# Minibinder variants against a Pirellulales winged helix-turn-helix regulator

The target is a winged helix-turn-helix transcriptional regulator from Pirellulales.

Target sequence: MSEEAAGKETDLGRWEERARLLRTIAQPIRLMILESLCEGPQCVADINALIAIPQPHLSQHIAALREAKLIACHVNGSLRCYYILKPTLVRRLIRLLSAEHAERERDRAAVIREARRRRESRGPKPGSANRTGG

Starting binder: MSAREQIEALERIERKLRRRFGAESRLTRLVRHLIERLKAEEGSDRESFVAMVRITLNLMRKFFPEELERAVGEELDRNMRLLQEVVESS

Here is the predicted structure of the unmutated complex.
């Protein structure tokens, strides 16, 4: 067995797990649930007060986050409360998504022009590009 | 400031919010639910109890900043400051 091949397989496995995490949280309600839980553990009633959607829909999102092992449940008396299993990761992710970044987003027109220029430089196939007039 | 005194401060806040926005407003419901939880935990250790008060204040400010500003008044401000001082001293 090659150590290099085993290392590459391990790296792909980690990126597959990260991609699965991103797919799970790529939903506005789930991001809002995670954002609220960054402040600390909350029961369903607290989350519902913060995120005004029908409780069955809220429960479905909570179940998805729980299945993805991003949040866990503990029982406190008659109350079912949730907390983040990966608090450092989630807090940093939410902070990153919430922050403004000093980037040159106003240059996306230049990026689009560059991509169009690269596509046009390939040119059409010889003999297939007839003008139809107009 | 004892756990009971902290709960009483939150109850005064809840009454102000209830009068201003109604019993079923999201902010009033949030505070009421957290008061119920804190009462169930009154016998817990001080650090754990104060942590829940901190969470309550943070949620109120993060998710309802405009409502808190609209409810501005001496009673609300006083009780929020008292609770904030407890949270910061722990």
């Amino acid at each position: 067995m090659s150590e290099e091949a085993a290392g590459k397989e391990t790296d792909l496995g980690r990126w597959e797990e990260r991609a699965r995490l991103l797919r799970t949280i790529a939903q506005p309600i789930r991001l809002m649930i995670l954002e609220s839980l960054c402040e600390g553990p909350q029961c369903v009633a607290d989350i519902n007060a913060l995120i005004a959607i029908p409780q069955p829909h809220l429960s479905q999102h909570i179940a998805a986050l729980r299945e993805a092992k991003l949040i866990a449940c503990h029982v406190n008396g008659s109350l079912r409360c949730y907390y983040i299993l990966k608090p450092t990761l989630v807090r940093r992710l939410i902070r990153l998504l919430s922050a403004e970044h000093a980037e040159r987003e106003r240059d996306r027109a230049a990026v689009i022009r560059e991509a169009r220029r690269r596509r046009e430089s390939r040119g059409p196939k010889p003999g297939s590009a007839n003008r139809t007039g107009g | 400031m004892s756990a009971r005194e902290q709960i009483e401060a939150l109850e005064r806040i809840e009454r102000k919010l209830r009068r201003r926005f109604g019993a079923e407003s999201r902010l009033t419901r949030l505070v009421r639910h957290l008061i119920e939880r804190l009462k169930a935990e009154e016998g817990s250790d001080r650090e754990s109890f104060v942590a829940m008060v901190r969470i309550t204040l943070n949620l109120m400010r993060k998710f309802f900043p405009e409502e808190l500003e609209r409810a501005v008044g001496e009673e609300l401000d006083r009780n929020m400051r008292l609770l904030q001082e407890v949270v910061e001293s722990s």

All structures and binding outcomes here are predicted rather than measured.

## F49→M and L59→N

On helix 3 of the starting binder, F49 has no steady target contact, while L59 lies against target E39 and Q42. From what the model says, the pair likely enhances binding, and this variant becomes the reference.

N59 hydrogen-bonds to target Q42 and the S36 backbone and touches target L50. Binder F63 gains target M32, binder K62 loses target E35, and M49 stays off the interface. An amide plausibly suits this polar patch better than leucine, though neither change is tested alone.

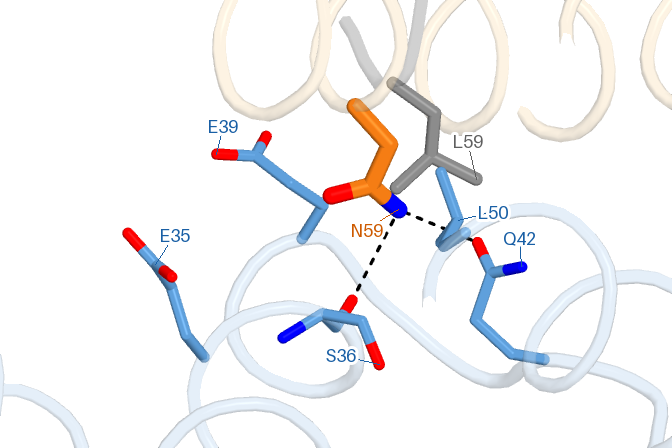
L59→N, with the old side chain gray, the new one orange, and target E35, S36, E39, Q42 and L50 blue. Dashes in these pictures mark polar contacts in a single prediction; the text goes by what most predictions agree on, which may be fewer bonds.

## R19→E, R46→P and N58→G

Of these binder residues, only N58 touches the target, at E39. Our model suggests that the combination enhances recognition of the target, so all three changes carry forward.

G58 only grazes E39, but binder R54 gains a hydrogen bond to that residue's backbone. E19 and P46 make no steady contact. Glycine may let helix 3 settle differently, but its contribution cannot be separated.

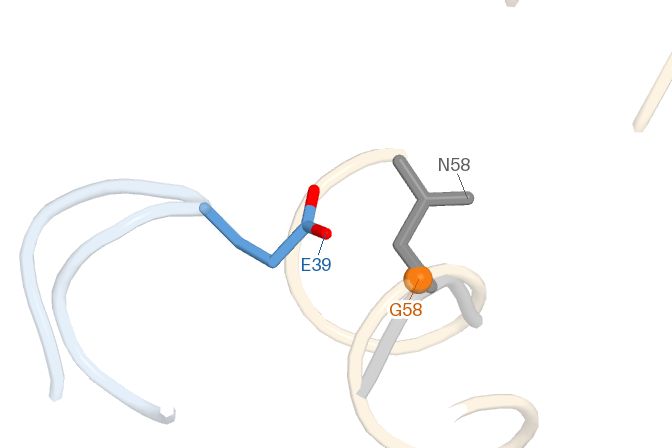
N58→G beside target E39.

## L17→V and L34→W

Neither binder leucine, on helices 1 and 2 respectively, steadily contacts the target. The predicted interaction benefits, and this variant becomes the reference.

W34 rests against target Q42 and D46, while V17 stays off the interface. Binder N59 shifts its hydrogen bond from the backbone of target S36 to its side chain and loses contact with target E39. The large indole probably spans a gap that leucine cannot, although V17 may also contribute.

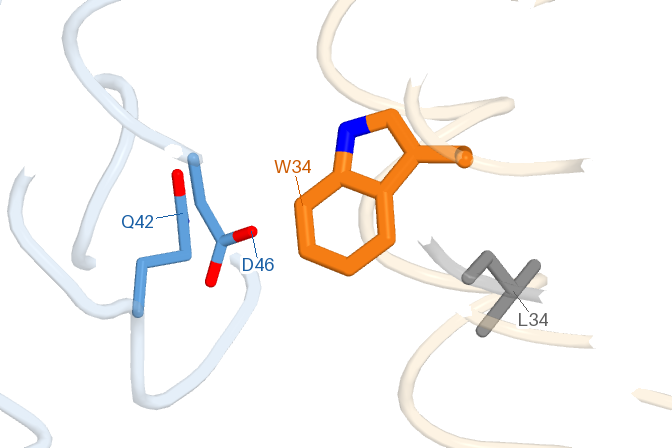
L34→W with target Q42 and D46.

## D45→P and L76→F

Binder D45, in a loop, and L76, on helix 5, have no steady target contacts. Swap in both changes and the binder ends up much weaker in the prediction, so the reference stays.

The model cannot place this variant confidently. Contacts do not explain the loss, which may arise within the binder's fold.

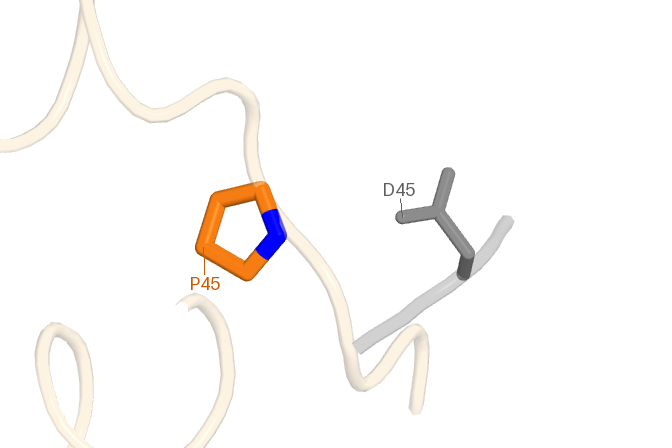
D45→P, overlaid on the reference pose.

## D45→P and S89→A

The same loop change now accompanies one at binder S89, a helix 5 residue also off the interface. From what the model says, the pair likely diminishes binding greatly, and it is dropped.

Again no reliable arrangement emerges, which casts suspicion on the shared proline.

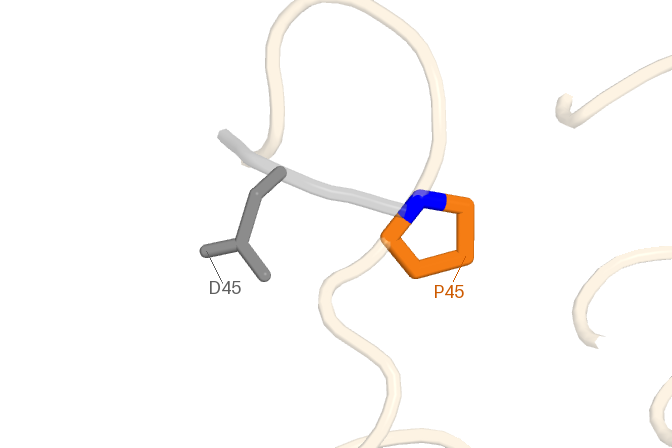
D45→P in this variant, superimposed on the reference.

## E36→R and D45→P

Binder E36, on helix 2, lacks a steady target contact, as does D45. Our model suggests that these changes severely hinder recognition, and the reference stands.

The complex is again uncertain. Every variant with P45 fares badly, so proline's restricted backbone may distort the loop joining helices 2 and 3, both of which meet the target. It is never tested alone, however.

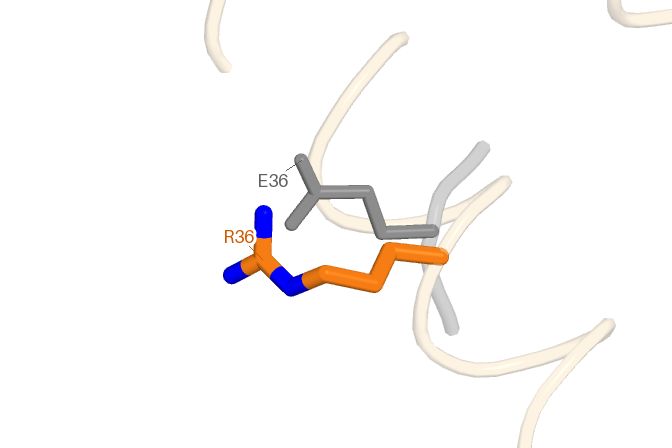
E36→R, overlaid on the reference pose.

## Q6→M and E88→D

Binder Q6, on helix 1, and E88, on helix 5, do not engage the target. The predicted interaction is essentially unaffected, and the reference is kept.

Neither new residue makes steady contact, which probably explains the tolerance.

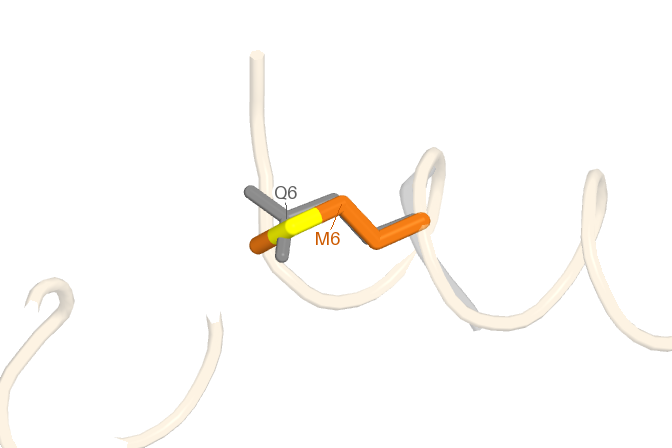
Q6→M on the binder.

## L30→D, I55→V and F64→V

Binder L30 touches target A49 and L50, I55 lies along target E39, G40 and Q42, and F64 meets target L50. With these swaps, the design is predicted to be a far weaker binder and is set aside.

No dependable placement results. A charge at position 30 and a smaller residue at 64 plausibly spoil the nonpolar cover around target L50, while valine shortens the reach of position 55.

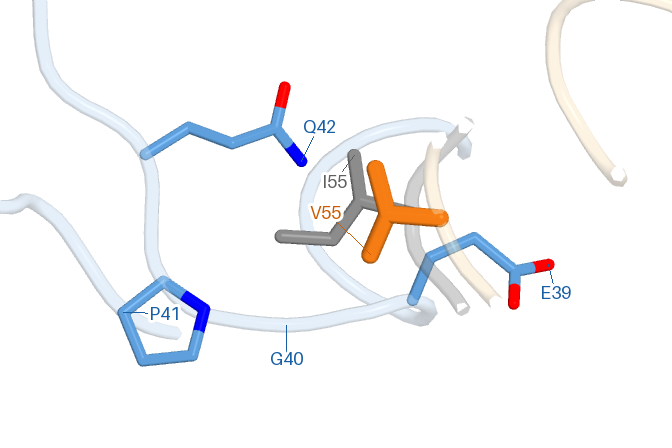
I55→V on the reference pose, with target E39, G40, P41 and Q42.

## N59→D and K62→A

Binder N59 hydrogen-bonds to target S36. Binder K62 forms a salt bridge with target E39 and a hydrogen bond to the E35 backbone. According to the model, the pair likely diminishes binding sharply, and neither change is kept.

The new contacts cannot be read with confidence. Adding a negative charge and removing a positive one beside the target's glutamates probably creates repulsion.

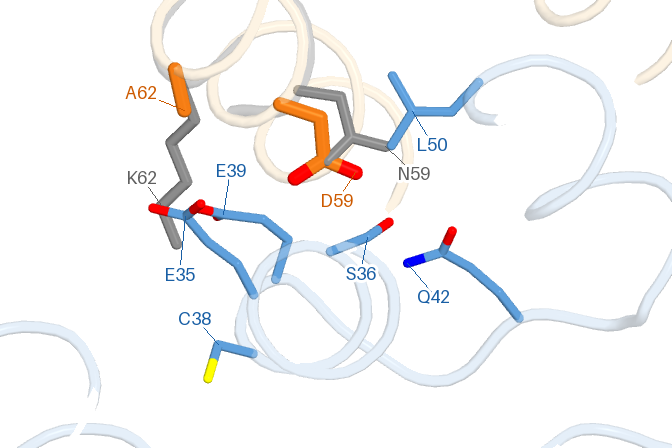
N59→D and K62→A on the reference pose, near target E35, S36, E39 and Q42.

## I35→V, A40→E and M52→S

These binder residues sit on helices 2 and 3 without steadily touching the target. Our model suggests that the changes do not appreciably affect recognition, so the reference stays.

The replacements also lack steady contacts. Even the binding helices appear to accept some variation away from the interface.

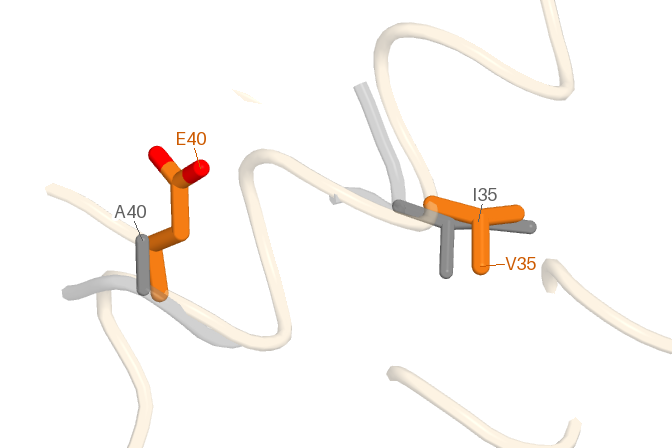
I35→V and A40→E on the binder.

## L30→F, I55→T and F63→H

Binder L30 meets target A49 and L50, and I55 meets target E39, G40 and Q42. Binder F63 nestles among target M32, E35, S36 and L50. The modelled interaction suffers badly, and the variant is dropped.

F30 keeps the leucine's partners. T55 hydrogen-bonds to the target E39 backbone but loses G40, and binder N59 regains contact with E39. H63 retains only target L50. That lost packing may be a major cost, though the other changes could share the blame.

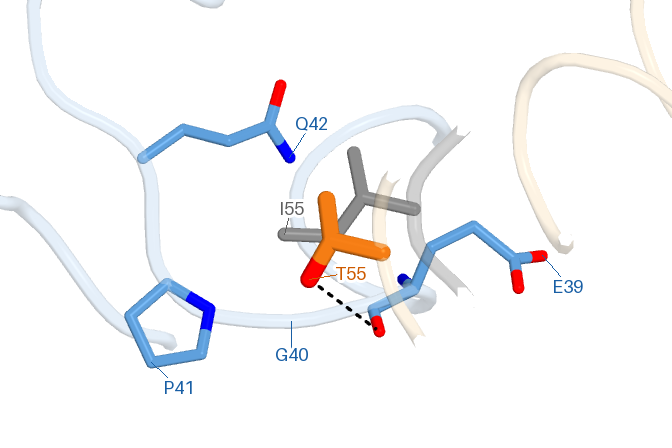
I55→T with target E39, G40, P41 and Q42.

## R26→Q and L30→E

Binder R26 hydrogen-bonds to the backbone of target L50, and L30 rests on target A49 and L50. Swap in this pair and the binder is expected to end up far weaker, leaving the reference in place.

The model finds no convincing fit. As with aspartate, a carboxylate at position 30 probably suits this nonpolar patch poorly, and glutamine may lack arginine's reach.

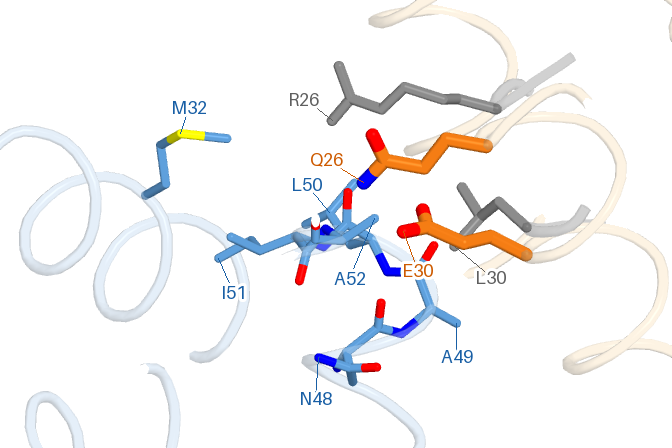
L30→E and R26→Q on the reference pose, near target M32, A49, L50 and I51.

## R26→S and N59→Q

Binder R26 and N59 hydrogen-bond to the target's L50 backbone and S36, respectively. From what the model says, the changes likely diminish binding greatly, and both are discarded.

The binding geometry is unresolved. Serine may be too short for one bond, and glutamine too long for the other.

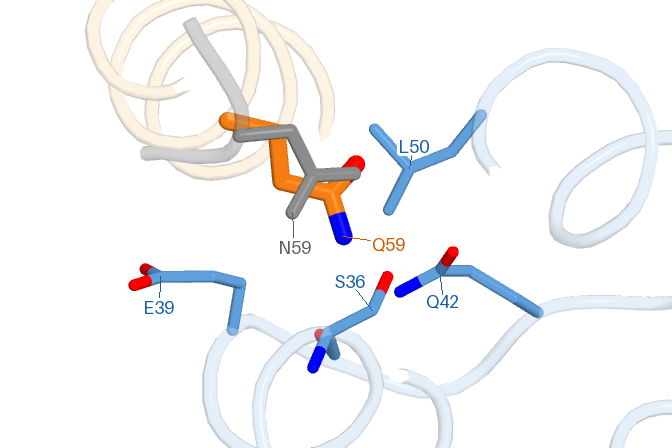
N59→Q on the reference pose, with target S36, E39, Q42 and L50.

## G58→N, K62→L and F63→H

Binder G58 brushes target E39, K62 engages target E35 and E39, and F63 contacts target M32, E35, S36 and L50. Our model suggests that this combination strongly hinders recognition, and it is not adopted.

No trustworthy complex emerges. Leucine cannot form a salt bridge, and histidine is more polar than phenylalanine. These probably matter more than N58, which earlier designs accommodate.

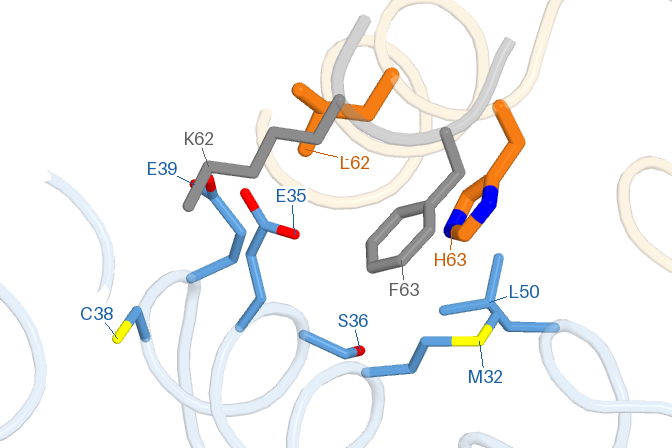
F63→H and K62→L on the reference pose, near target M32, E35, S36, E39 and L50.

## R37→Y and R54→Q

Binder R37 forms a salt bridge with target D46, while R54 now only skims target E39. The predicted interaction suffers heavily, so the reference holds.

The variant's position on the target is uncertain. Removing positive charge opposite an acidic surface is a likely cause.

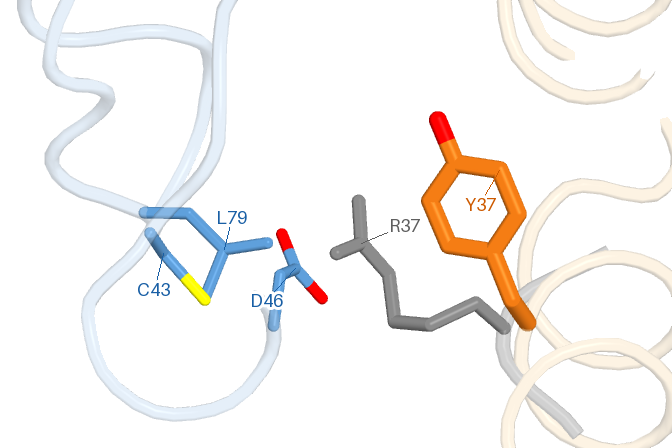
R37→Y on the reference pose, with target C43, D46 and L79.

## I55→T and Q84→Y

Binder I55 lies against target E39, G40 and Q42, whereas Q84, on helix 5, has no steady contact. Swap in both changes and the binder ends up weaker in the model, so neither is kept.

T55 again bonds to the target E39 backbone, but of the isoleucine's packing it keeps only Q42. Binder K62 loses its salt bridge to E39 and its packing against E35, and Y84 stays off the interface. The new hydrogen bond apparently does not repay these losses.

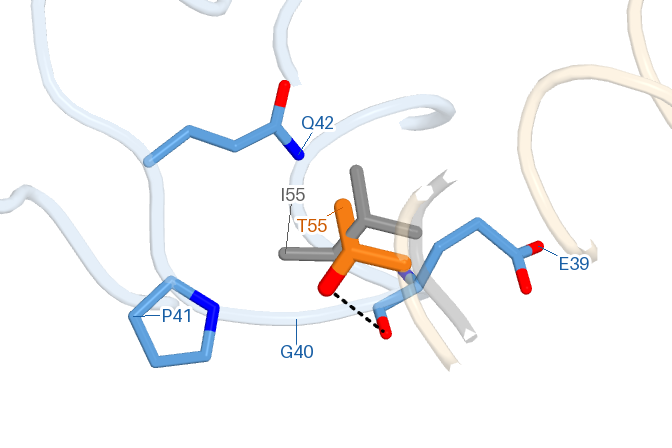
I55→T beside target E39, G40, P41 and Q42.

## The final design

The best design carries L17→V, R19→E, L34→W, R46→P, F49→M, N58→G and L59→N. It is predicted to bind far better than the starting binder, with a confidently modelled interface.

Final binder: MSAREQIEALERIERKVRERFGAESRLTRLVRHWIERLKAEEGSDPESMVAMVRITLGNMRKFFPEELERAVGEELDRNMRLLQEVVESS

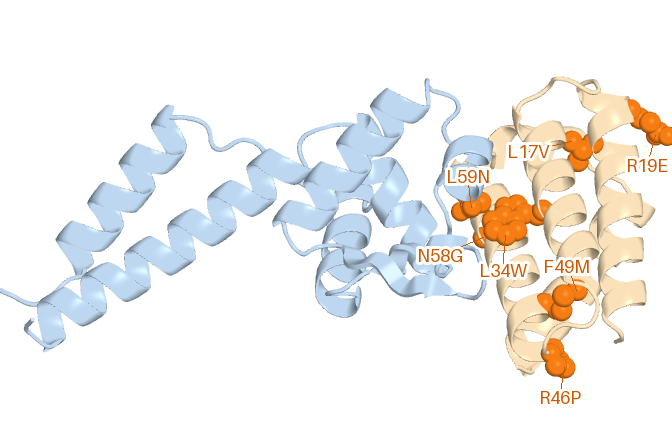
The final complex, with the target pale blue, the binder pale orange and side chains that differ from the start as orange spheres.

## What this target wants from a binder

Because the changes come in groups, preferences at single positions are inferences. The predictions favor nonpolar binder residues around target L50, namely L30, F63 and F64, along with isoleucine at 55 against target E39, G40 and Q42. They also favor a large aromatic at 34, reaching target Q42 and D46.

The favored polar contacts are salt bridges from binder R37 to target D46 and from K62 to target E39, plus a short neutral amide at 59 for target S36. Binder R26 and H33 add hydrogen bonds to the target's L50 backbone and D46, respectively, though H33 is never varied.

The predictions argue against acidic residues at binder positions 30 and 59, more polar replacements at 55 and 63, shortening R26, removing the charge at 37 or 62, and proline at loop position 45.